The target was a bacterial adenylyl-sulfate kinase.

Target sequence: MKILVYGLSGSGKTTFCKFLTKQNKNLIHFEADLVREAFDDWSFDNDARERQAARLLSLCKLANLQNKIALADFICPFDKFRDDYDIKIFMNTINKSKYADTDKIFEKTKNFDFEIKNFNYNKIIKKILNEF

Starting minibinder: MKEKVELPWRAKAVKEVEFIRNPERPELITGLKIYFKNGIIFSFTGDSNAYVKSLTEDEDGIVTLVVEEDN

Here is the predicted structure of the unmutated complex.
């Protein structure tokens, strides 16, 4: 199982992922900045965003081969890369981040299984964990 | 089932890929580790058994790992 948590910078993706991993020890969380640090790739043009999407998906597939549930945590601004995940969680808590270039290219679609609109996670986390 | 994992590689960032093998059936992989030159390690260890079919890198630095699970 591959789970995507996506949304604008500052929307609470990493915090939300940490709540999930506390509830289930079979989750492996891939944080976007750790992946950029490991691959030493800090570019943010569209080609770099596609490389990041491919890396996160590949790491999730490696985790699945080990019978782990993978949790991908990155902006994922292009809708075409969201379909590779079994569960899509949209962190829709903000409409504007501090990165205007990311905000401009972010494709806001209805292609999600769960939408998080505020920071009150308790009920929605329980509902998401029942999909496991 | 065959699984194709394509990793957009920065060859200069990766030091080594280690396959962890089943000691009684060394043709089977029980895990792998990716060692980065900056000291980060991504570790994928568990109780899966797989056959490594191929590990290739293309001209663009895309590494493809093809494995087949031993079910």
């Amino acid at each position: 199982m591959k789970i995507l948590v996506y949304g604008l910078s500052g929307s609470g993706k990493t915090t939300f992922c940490k709540f999930l991993t506390k509830q289930n020890k079979n989750l492996i969380h891939f944080e976007a900045d750790l992946v950029r640090e490991a691959f030493d790739d800090w570019s943010f043009d569209n080609d770099a965003r596609e490389r990041q999407a491919a890396r996160l998906l590949s790491l999730c597939k490696l985790a699945n081969l080990q019978n782990k549930i993978a949790l991908a945590d990155f902006i994922c601004p292009f809708d075409k890369f969201r379909d590779d995940y079994d569960i899509k969680i949209f962190m829709n808590t903000i409409n504007k981040s501090k990165y205007a270039d990311t905000d401009k290219i972010f494709e806001k679609t209805k292609n999600f299984d769960f939408e998080i609109k505020n920071f009150n996670y308790n009920k929605i986390i329980k509902k998401i964990l029942n999909e496991f | 089932m065959k699984e194709k994992v394509e990793l957009p590689w920065r060859a200069k960032a990766v030091k080594e890929v280690e396959f962890i093998r089943n000691p009684e059936r060394p043709e089977l992989i029980t895990g792998l580790k990716i060692y980065f030159k900056n000291g980060i390690i991504f570790s994928f260890t568990g109780d899966s058994n797989a056959y490594v079919k191929s590990l290739t890198e293309d001209e663009d630095g895309i590494v493809t790992l093809v494995v087949e699970e031993d079910n």

Every structure and every change in binding described here came from computation, and none was measured.

## Variant 1: E3L/Y35H/S48M

In the starting binder, Glu3 lay against the target's Leu65, Ser48 hydrogen-bonded to the target's Gln66 and Leu65 backbone, and Tyr35 had no steady contact. In the prediction, E3L/Y35H/S48M appeared highly beneficial to binding, and it became the parent.

Leu3 stayed on the target's Leu65, while Met48 covered both Leu65 and Gln66. The binder's Phe44 and Thr45 also picked up Gln66. Two nonpolar loop residues probably suited the target leucine better than polar ones had, though no edit was tested alone.

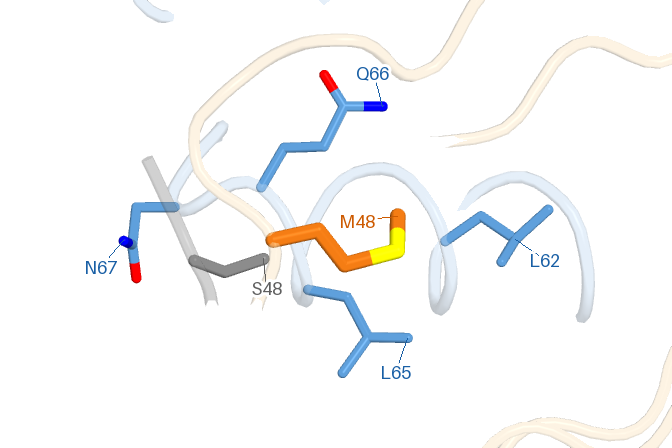
S48M beside target Leu65 and Gln66, with the old side chain gray, the new one orange and target residues blue. In every panel, a dashed line is a polar contact in that particular model; the text goes by what most predictions agree on, which may be fewer bonds.

## Variant 2: I40H/E69F

I40H/E69F changed the binder's Ile40, which rested on the target's Glu37 and Ala38, and Glu69, which met the target's Leu65. With these edits, the complex was predicted to form less readily than the parent's.

His40 kept the same neighbours and Phe69 added the target's Leu62, but the binder shifted, losing contacts that included its Phe42 with the target's Leu34. The new packing apparently did not repay that displacement.

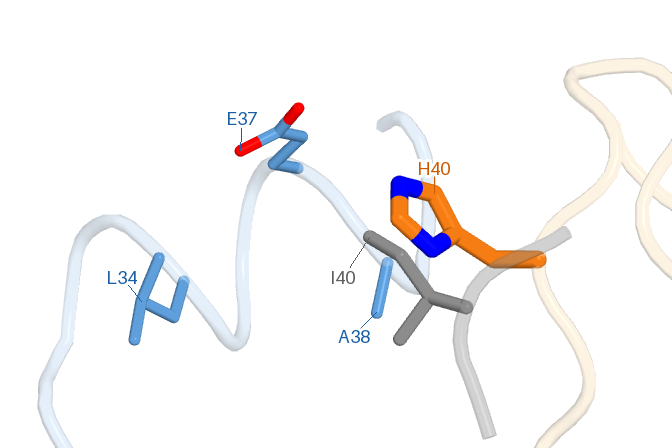
I40H with target Leu34, Glu37 and Ala38.

## Variant 3: L3Y/F44Q

The binder's Leu3 touched the target's Leu65, and its Phe44, on strand 4, sat among the target's Phe30, Leu59, Leu62, Ala63 and Gln66. When L3Y/F44Q was evaluated, the result was a far looser predicted binder than the parent.

Tyr3 still reached Leu65. Gln44 hydrogen-bonded to the target's Gln66 and Ala63 backbone but gave up Phe30 and both leucines. Polar bonds were probably poor compensation for emptying a hydrophobic pocket.

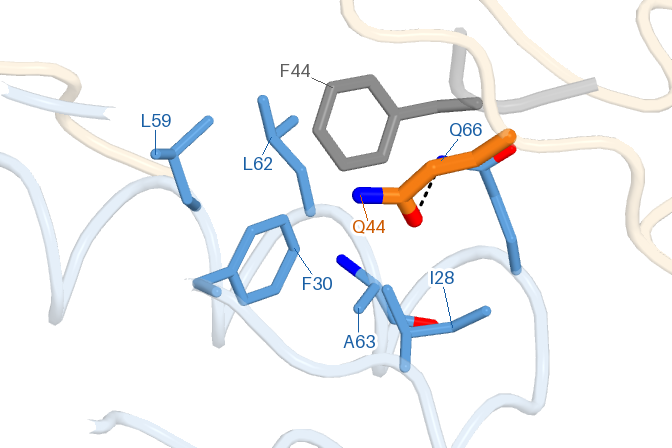
F44Q with target Phe30, Leu59, Leu62, Ala63 and Gln66.

## Variant 4: P8D/M48E

The binder's Pro8 only grazed the target's Arg55, while its Met48 lay across the target's Leu65 and Gln66. The P8D/M48E form was predicted to grip the target much less tightly than the parent.

Asp8 made a salt bridge to that arginine, and Glu48 added a hydrogen bond to the target's Asn67. However, the binder's Phe44 and Thr45 lost Gln66. Stripping water from two carboxylates may have cost more than their new bonds returned.

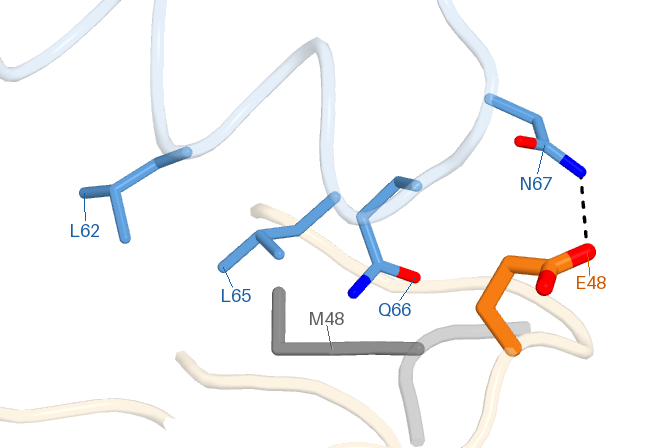
M48E with target Leu65, Gln66 and Asn67.

## Variant 5: F42M/G46V

The binder's Phe42, on strand 4, spanned the target's Leu34, Val35, Ala38 and Leu59, and its loop residue Gly46 made a backbone hydrogen bond to the target's Gln66. F42M/G46V appeared detrimental to predicted binding.

Met42 retained only Leu59, and Val46 traded the hydrogen bond for contact with the target's Leu65. A thin, flexible chain probably could not bridge two target helices as the ring had, although losing glycine may also have mattered.

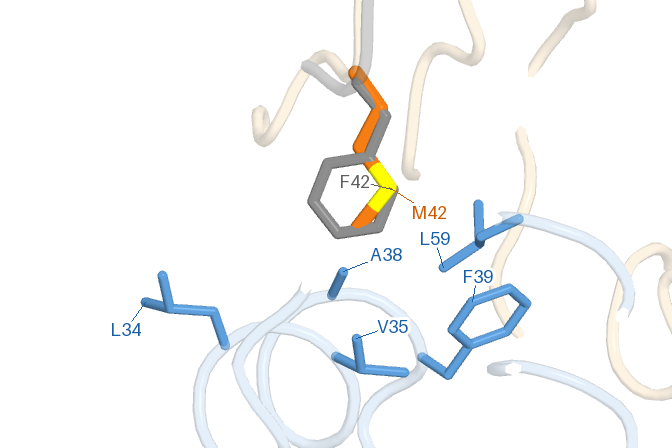
F42M with target Leu34, Val35, Ala38 and Leu59.

## Variant 6: V5L/L7I

V5L/L7I altered the binder's first strand, where Val5 touched the target's Leu62 and Leu7 skimmed its Ser58. After these edits, the complex was expected to form about as readily as before, and the parent was kept.

Leu5 added the target's Ser58 and Lys61, and Ile7 settled against its Phe39 and Ser58. This edge seemed to tolerate similar aliphatic side chains without rewarding the extra contact.

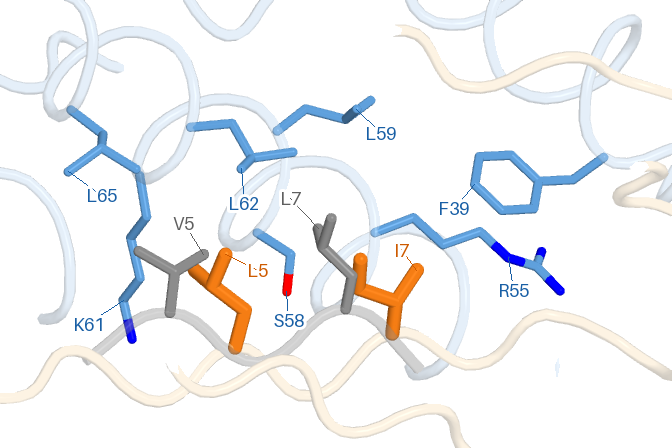
V5L/L7I with target Phe39, Ser58, Lys61 and Leu62.

## Variant 7: L3I/F44H

L3I/F44H replaced the binder's Leu3, beside the target's Leu65, and its Phe44, in the pocket around the target's Phe30. The result was computed to be a far looser binder than the parent.

No reliable placement emerged, so new contacts could not be read. Histidine is aromatic but smaller and more polar than phenylalanine, which plausibly suited the pocket poorly.

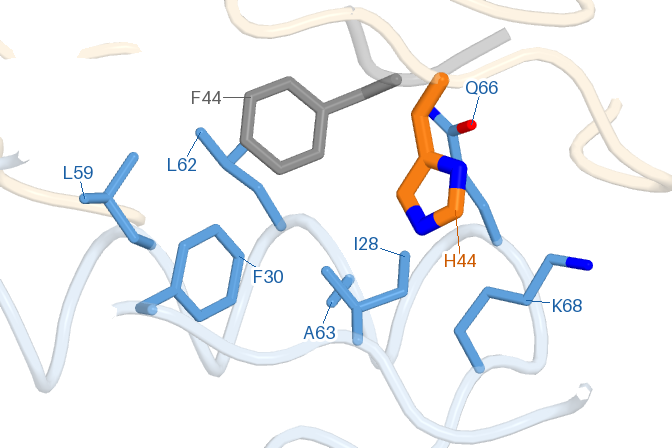
F44H with target Phe30, Leu59, Leu62 and Ala63.

## Variant 8: L32F/D47F

The binder's Leu32, on strand 3, met the target's Leu62, and its loop residue Asp47 brushed the target's Leu65 and Asn67. The L32F/D47F form gripped far less tightly than the parent in the prediction.

Phe32 stayed on Leu62 and Phe47 leaned on Leu65, but the binder's Phe42, Phe44 and Met48 lost the target's Val35, Ala63 and Leu65, respectively. The added bulk may have pried the existing packing apart.

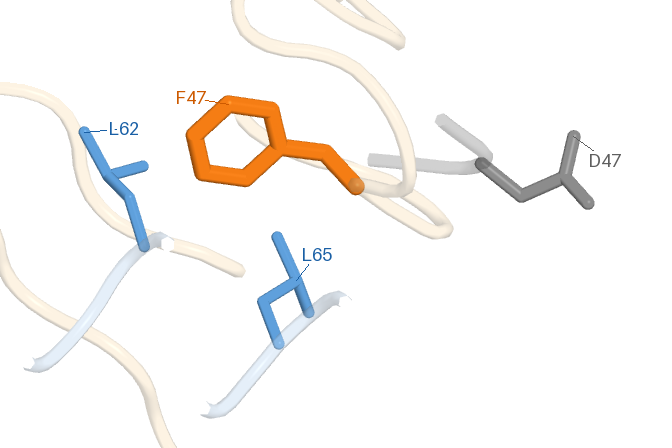
D47F with target Leu62 and Leu65, the old binder superimposed on the new pose.

## Variant 9: L7E/F36V/N38H

The binder's Leu7 skimmed the target's Ser58, its Phe36 covered the target's Ala38 and Phe39, and its Asn38 hydrogen-bonded to the target's Glu37 backbone. L7E/F36V/N38H appeared severely detrimental to modelled binding.

The binder's position was too uncertain to assign contacts. Shrinking the ring and putting a charge on strand 1 may both have weakened the cover over the target's Phe39.

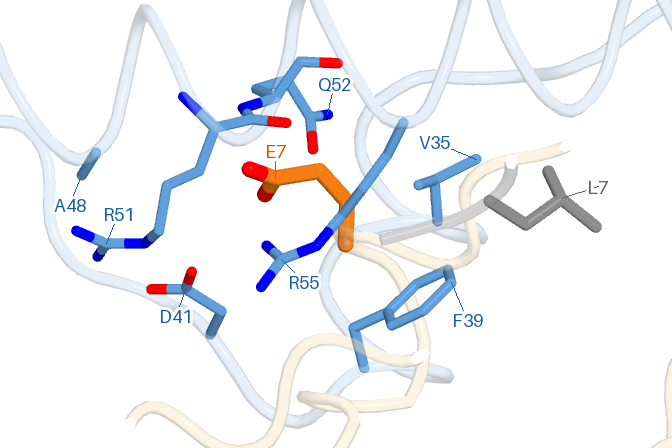
L7E, overlaid on the parent's pose, with target Phe39, Arg51 and Arg55.

## Variant 10: E6L/L7K/I40A

The binder's Glu6 made a backbone hydrogen bond to the target's Ser58, with Leu7 alongside, and its Ile40 rested on the target's Glu37 and Ala38. With E6L/L7K/I40A, the complex was predicted to form much less readily.

No dependable arrangement was found. Lys7 might have been repelled by the target's Arg55, and Ala40 offered little nonpolar surface, but both explanations remained conjecture.

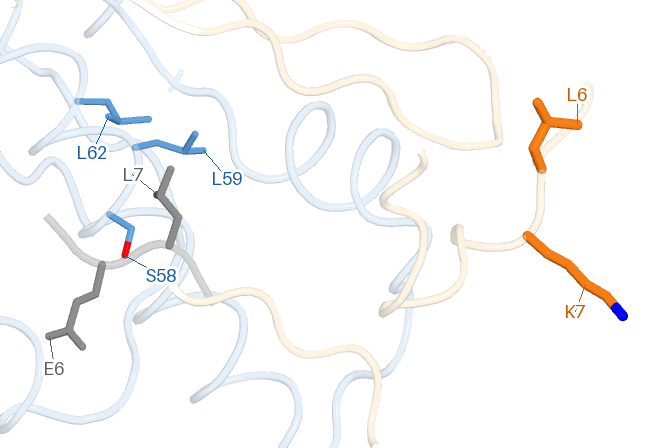
E6L/L7K, overlaid on the parent's pose, with target Ser58, Leu59 and Leu62.

## Variant 11: S43L/F44V

S43L/F44V changed neighbours on the binder's fourth strand: Ser43 just reached the target's Gln66, and Phe44 filled the hydrophobic pocket. Evaluation gave a much looser predicted binder than the parent.

The variant could not be placed with confidence. Valine is nonpolar, but it was probably too short to reach the target's Phe30 and Leu59.

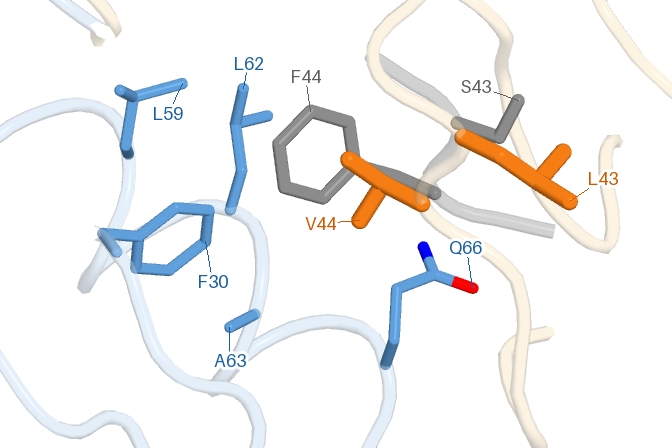
S43L/F44V with target Phe30, Leu59, Leu62 and Gln66.

## Variant 12: S43D/D47F

The binder's Ser43 and Asp47 were both marginal, one near the target's Gln66 and the other near its Leu65 and Asn67. The S43D/D47F form was predicted to grip more tightly, and it became the parent.

Asp43 remained peripheral, Phe47 lay against Leu65, and the binder's Leu7 gained the target's Arg55. Covering the leucine with a ring was the likeliest benefit, though Asp43 may have contributed. In hindsight, L32F, alone or combined with Phe47, was probably the trouble in variant 8.

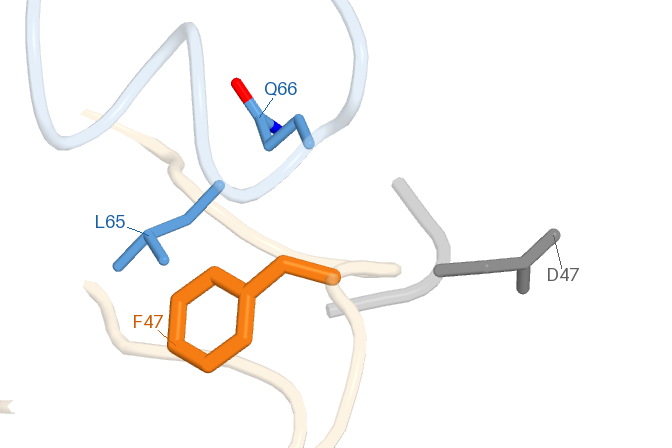
D47F with target Leu65 and Gln66.

## Variant 13: E6D/F44L

The binder's Glu6 held the target's Ser58 through a backbone hydrogen bond, and its Phe44 still occupied the pocket. E6D/F44L appeared strongly detrimental to computed binding.

Asp6 preserved the bond, but Leu44 reached only the target's Phe30 and Leu62, abandoning Leu59, Ala63 and Gln66. The binder's Leu7 also lost the target's Phe39 and Arg55. The pocket seemed to need a broad side chain as well as a greasy one.

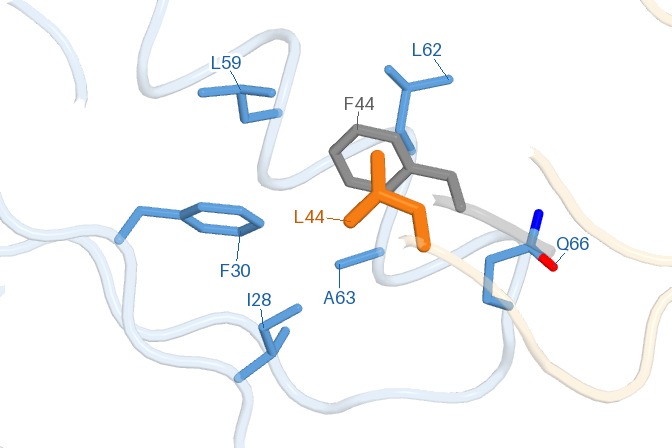
F44L with target Phe30, Leu59, Leu62 and Ala63.

## Variant 14: P8S/D70E

The binder's Pro8 lightly touched the target's Phe39 and Arg55, and its Asp70 had no persistent partner. With P8S/D70E, the complex was predicted to form more readily, and this variant became the parent.

Ser8 was just as peripheral, and Glu70 found no steady partner either. The contacts did not explain the gain.

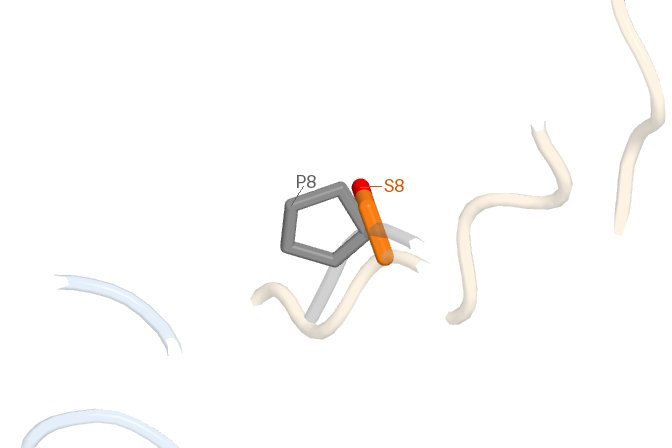
P8S, with no target residue near enough to be drawn.

## Variant 15: L3D/E6A/R10W

L3D/E6A/R10W replaced the binder's Leu3, against the target's Asn64 and Leu65, and its Glu6 and Arg10, hydrogen-bonded respectively to the target's Ser58 and Asp40 backbone. The resulting binder was modelled as far looser than the parent.

Trp10 lodged among the target's Phe39, Arg55, Ser58 and Leu59, but the binder moved. Its Asp3 and Ala6 had no steady contact, and its Val5 lost its packing. The large ring may have gained its site at the expense of the strand's other end.

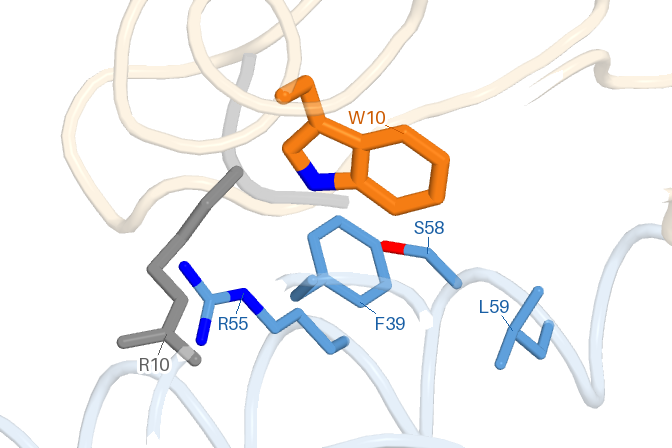
R10W with target Phe39, Arg55, Ser58 and Leu59, the old binder superimposed on the new pose.

## Variant 16: F36Y/E69D

The binder's Phe36, on strand 3, covered the target's Ala38 and Phe39, and its Glu69, on strand 6, touched the target's Leu65. The F36Y/E69D form was expected to grip far less tightly than the parent.

Neither new residue kept a stable contact. A hydroxyl may have been hard to bury on that nonpolar patch, and aspartate may have been too short to reach the leucine.

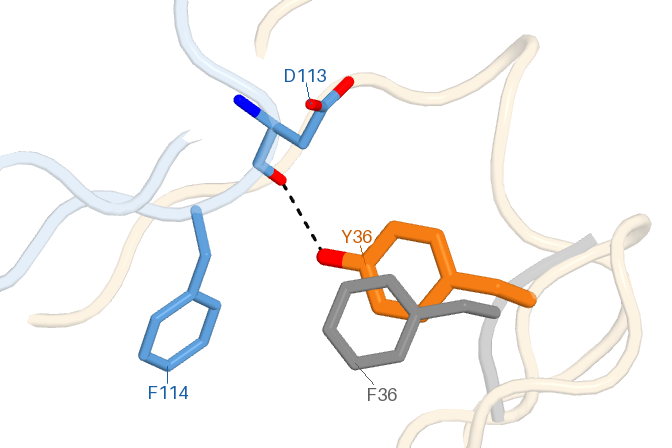
F36Y with target Asp113 and Phe114, the old binder superimposed on the new pose.

## Variant 17: L7H/R10L

The binder's Leu7 now lay among the target's Phe39, Arg55 and Ser58, and its Arg10 bonded to the target's Asp40 backbone. L7H/R10L appeared highly detrimental to predicted binding.

The modelled complex was too uncertain to interpret. Making a packed position more polar while removing a hydrogen-bond donor could have loosened strand 1.

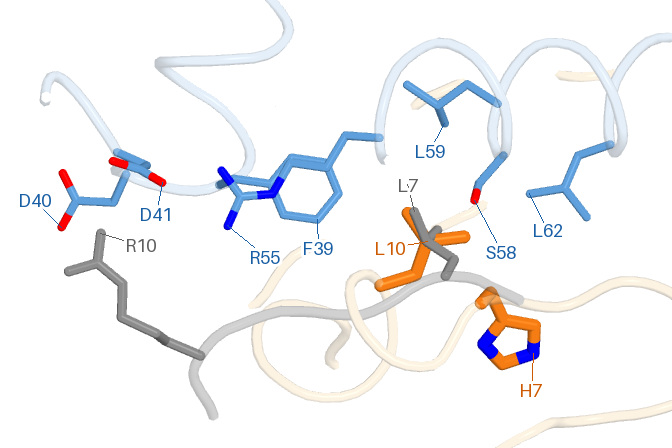
L7H/R10L with target Phe39, Asp40, Arg55 and Ser58.

## Variant 18: F36L/F44M

F36L/F44M removed two binder rings, Phe36 over the target's Ala38 and Phe39, and Phe44 in the pocket. With both edits, the complex was computed to form far less readily than the parent's.

No trustworthy binding geometry resulted. Both replacements were hydrophobic, suggesting that ring shape or size mattered at one site or both.

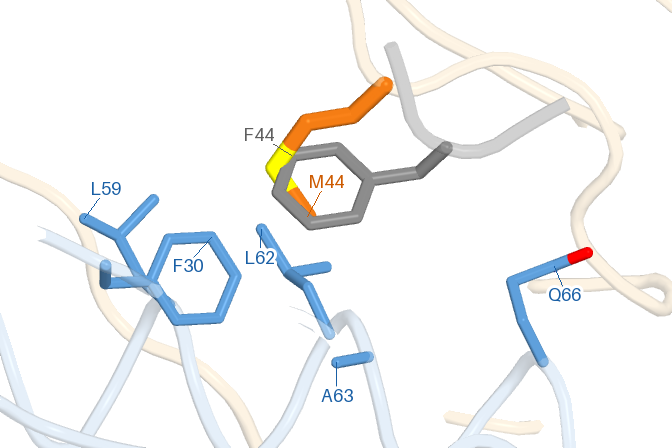
F44M with target Phe30, Leu59, Leu62 and Ala63.

## Variant 19: K4E/V67I

K4E/V67I changed the binder's Lys4 and Val67, which only grazed the target's Lys61 and Leu65, respectively. The result was predicted to be about as tight a binder as the parent, which was retained.

Glu4 formed no salt bridge with that lysine, Ile67 merely brushed the target's Leu62 and Leu65, and the binder's Leu3 lost the target's Asn64. Both edits probably lay too near the rim to matter.

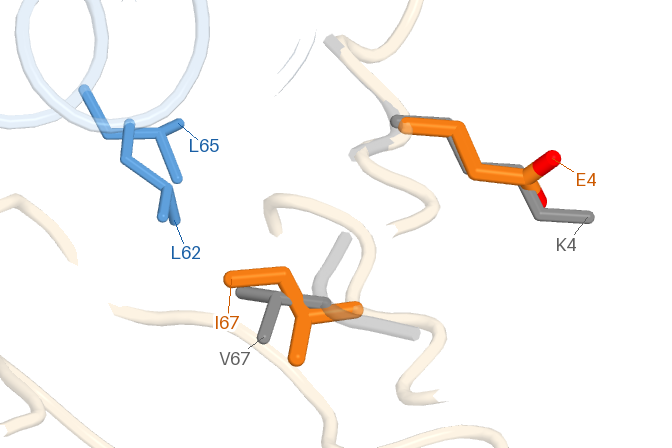
K4E/V67I with target Leu62 and Leu65.

## What the predictions favored

The best design was variant 14, which carried E3L/P8S/Y35H/S43D/D47F/S48M/D70E. It was predicted to bind far better than the starting binder, with a confidently modelled interface.

Final sequence: MKLKVELSWRAKAVKEVEFIRNPERPELITGLKIHFKNGIIFDFTGFMNAYVKSLTEDEDGIVTLVVEEEN

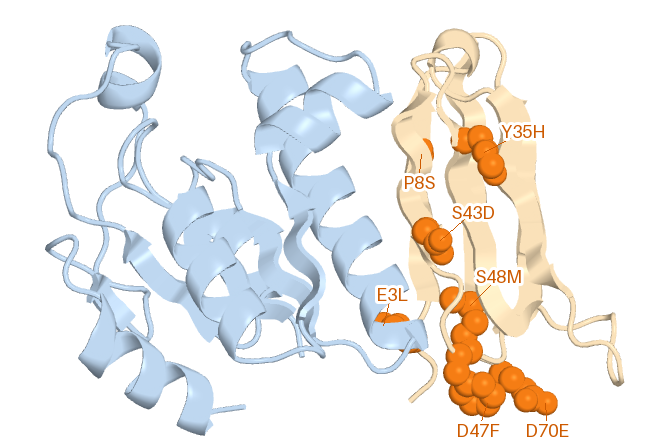
The final complex, with the target pale blue, the binder pale orange and side chains that differ from the start as orange spheres.

The predictions favored a binder sheet presenting three phenylalanines to the target's helices. Phe44 filled the target pocket of Phe30, Leu59, Leu62 and Ala63; Phe42 bridged from the target's Leu34 and Val35 to its Leu59; and Phe36 covered the target's Ala38 and Phe39. Every variant that replaced one of these rings fared worse, although each also carried another edit.

Around the target's Leu65, the favored designs offered nonpolar loop residues, namely Leu3, Phe47 and Met48, while binder residues 44 to 46 made backbone hydrogen bonds to the target's Gln66. Aliphatic side chains suited binder positions 5, 7 and 40. At the rim, the binder's Glu6 backbone, Arg10 and Asn38 hydrogen-bonded to the target's Ser58, Asp40 and Glu37, respectively.

The predictions disfavored variants with smaller or more polar residues in the aromatic core, charged or polar residues at binder position 7, or large rings at positions 10 and 32. New salt bridges and hydrogen bonds did not rescue predicted binding when established packing was lost.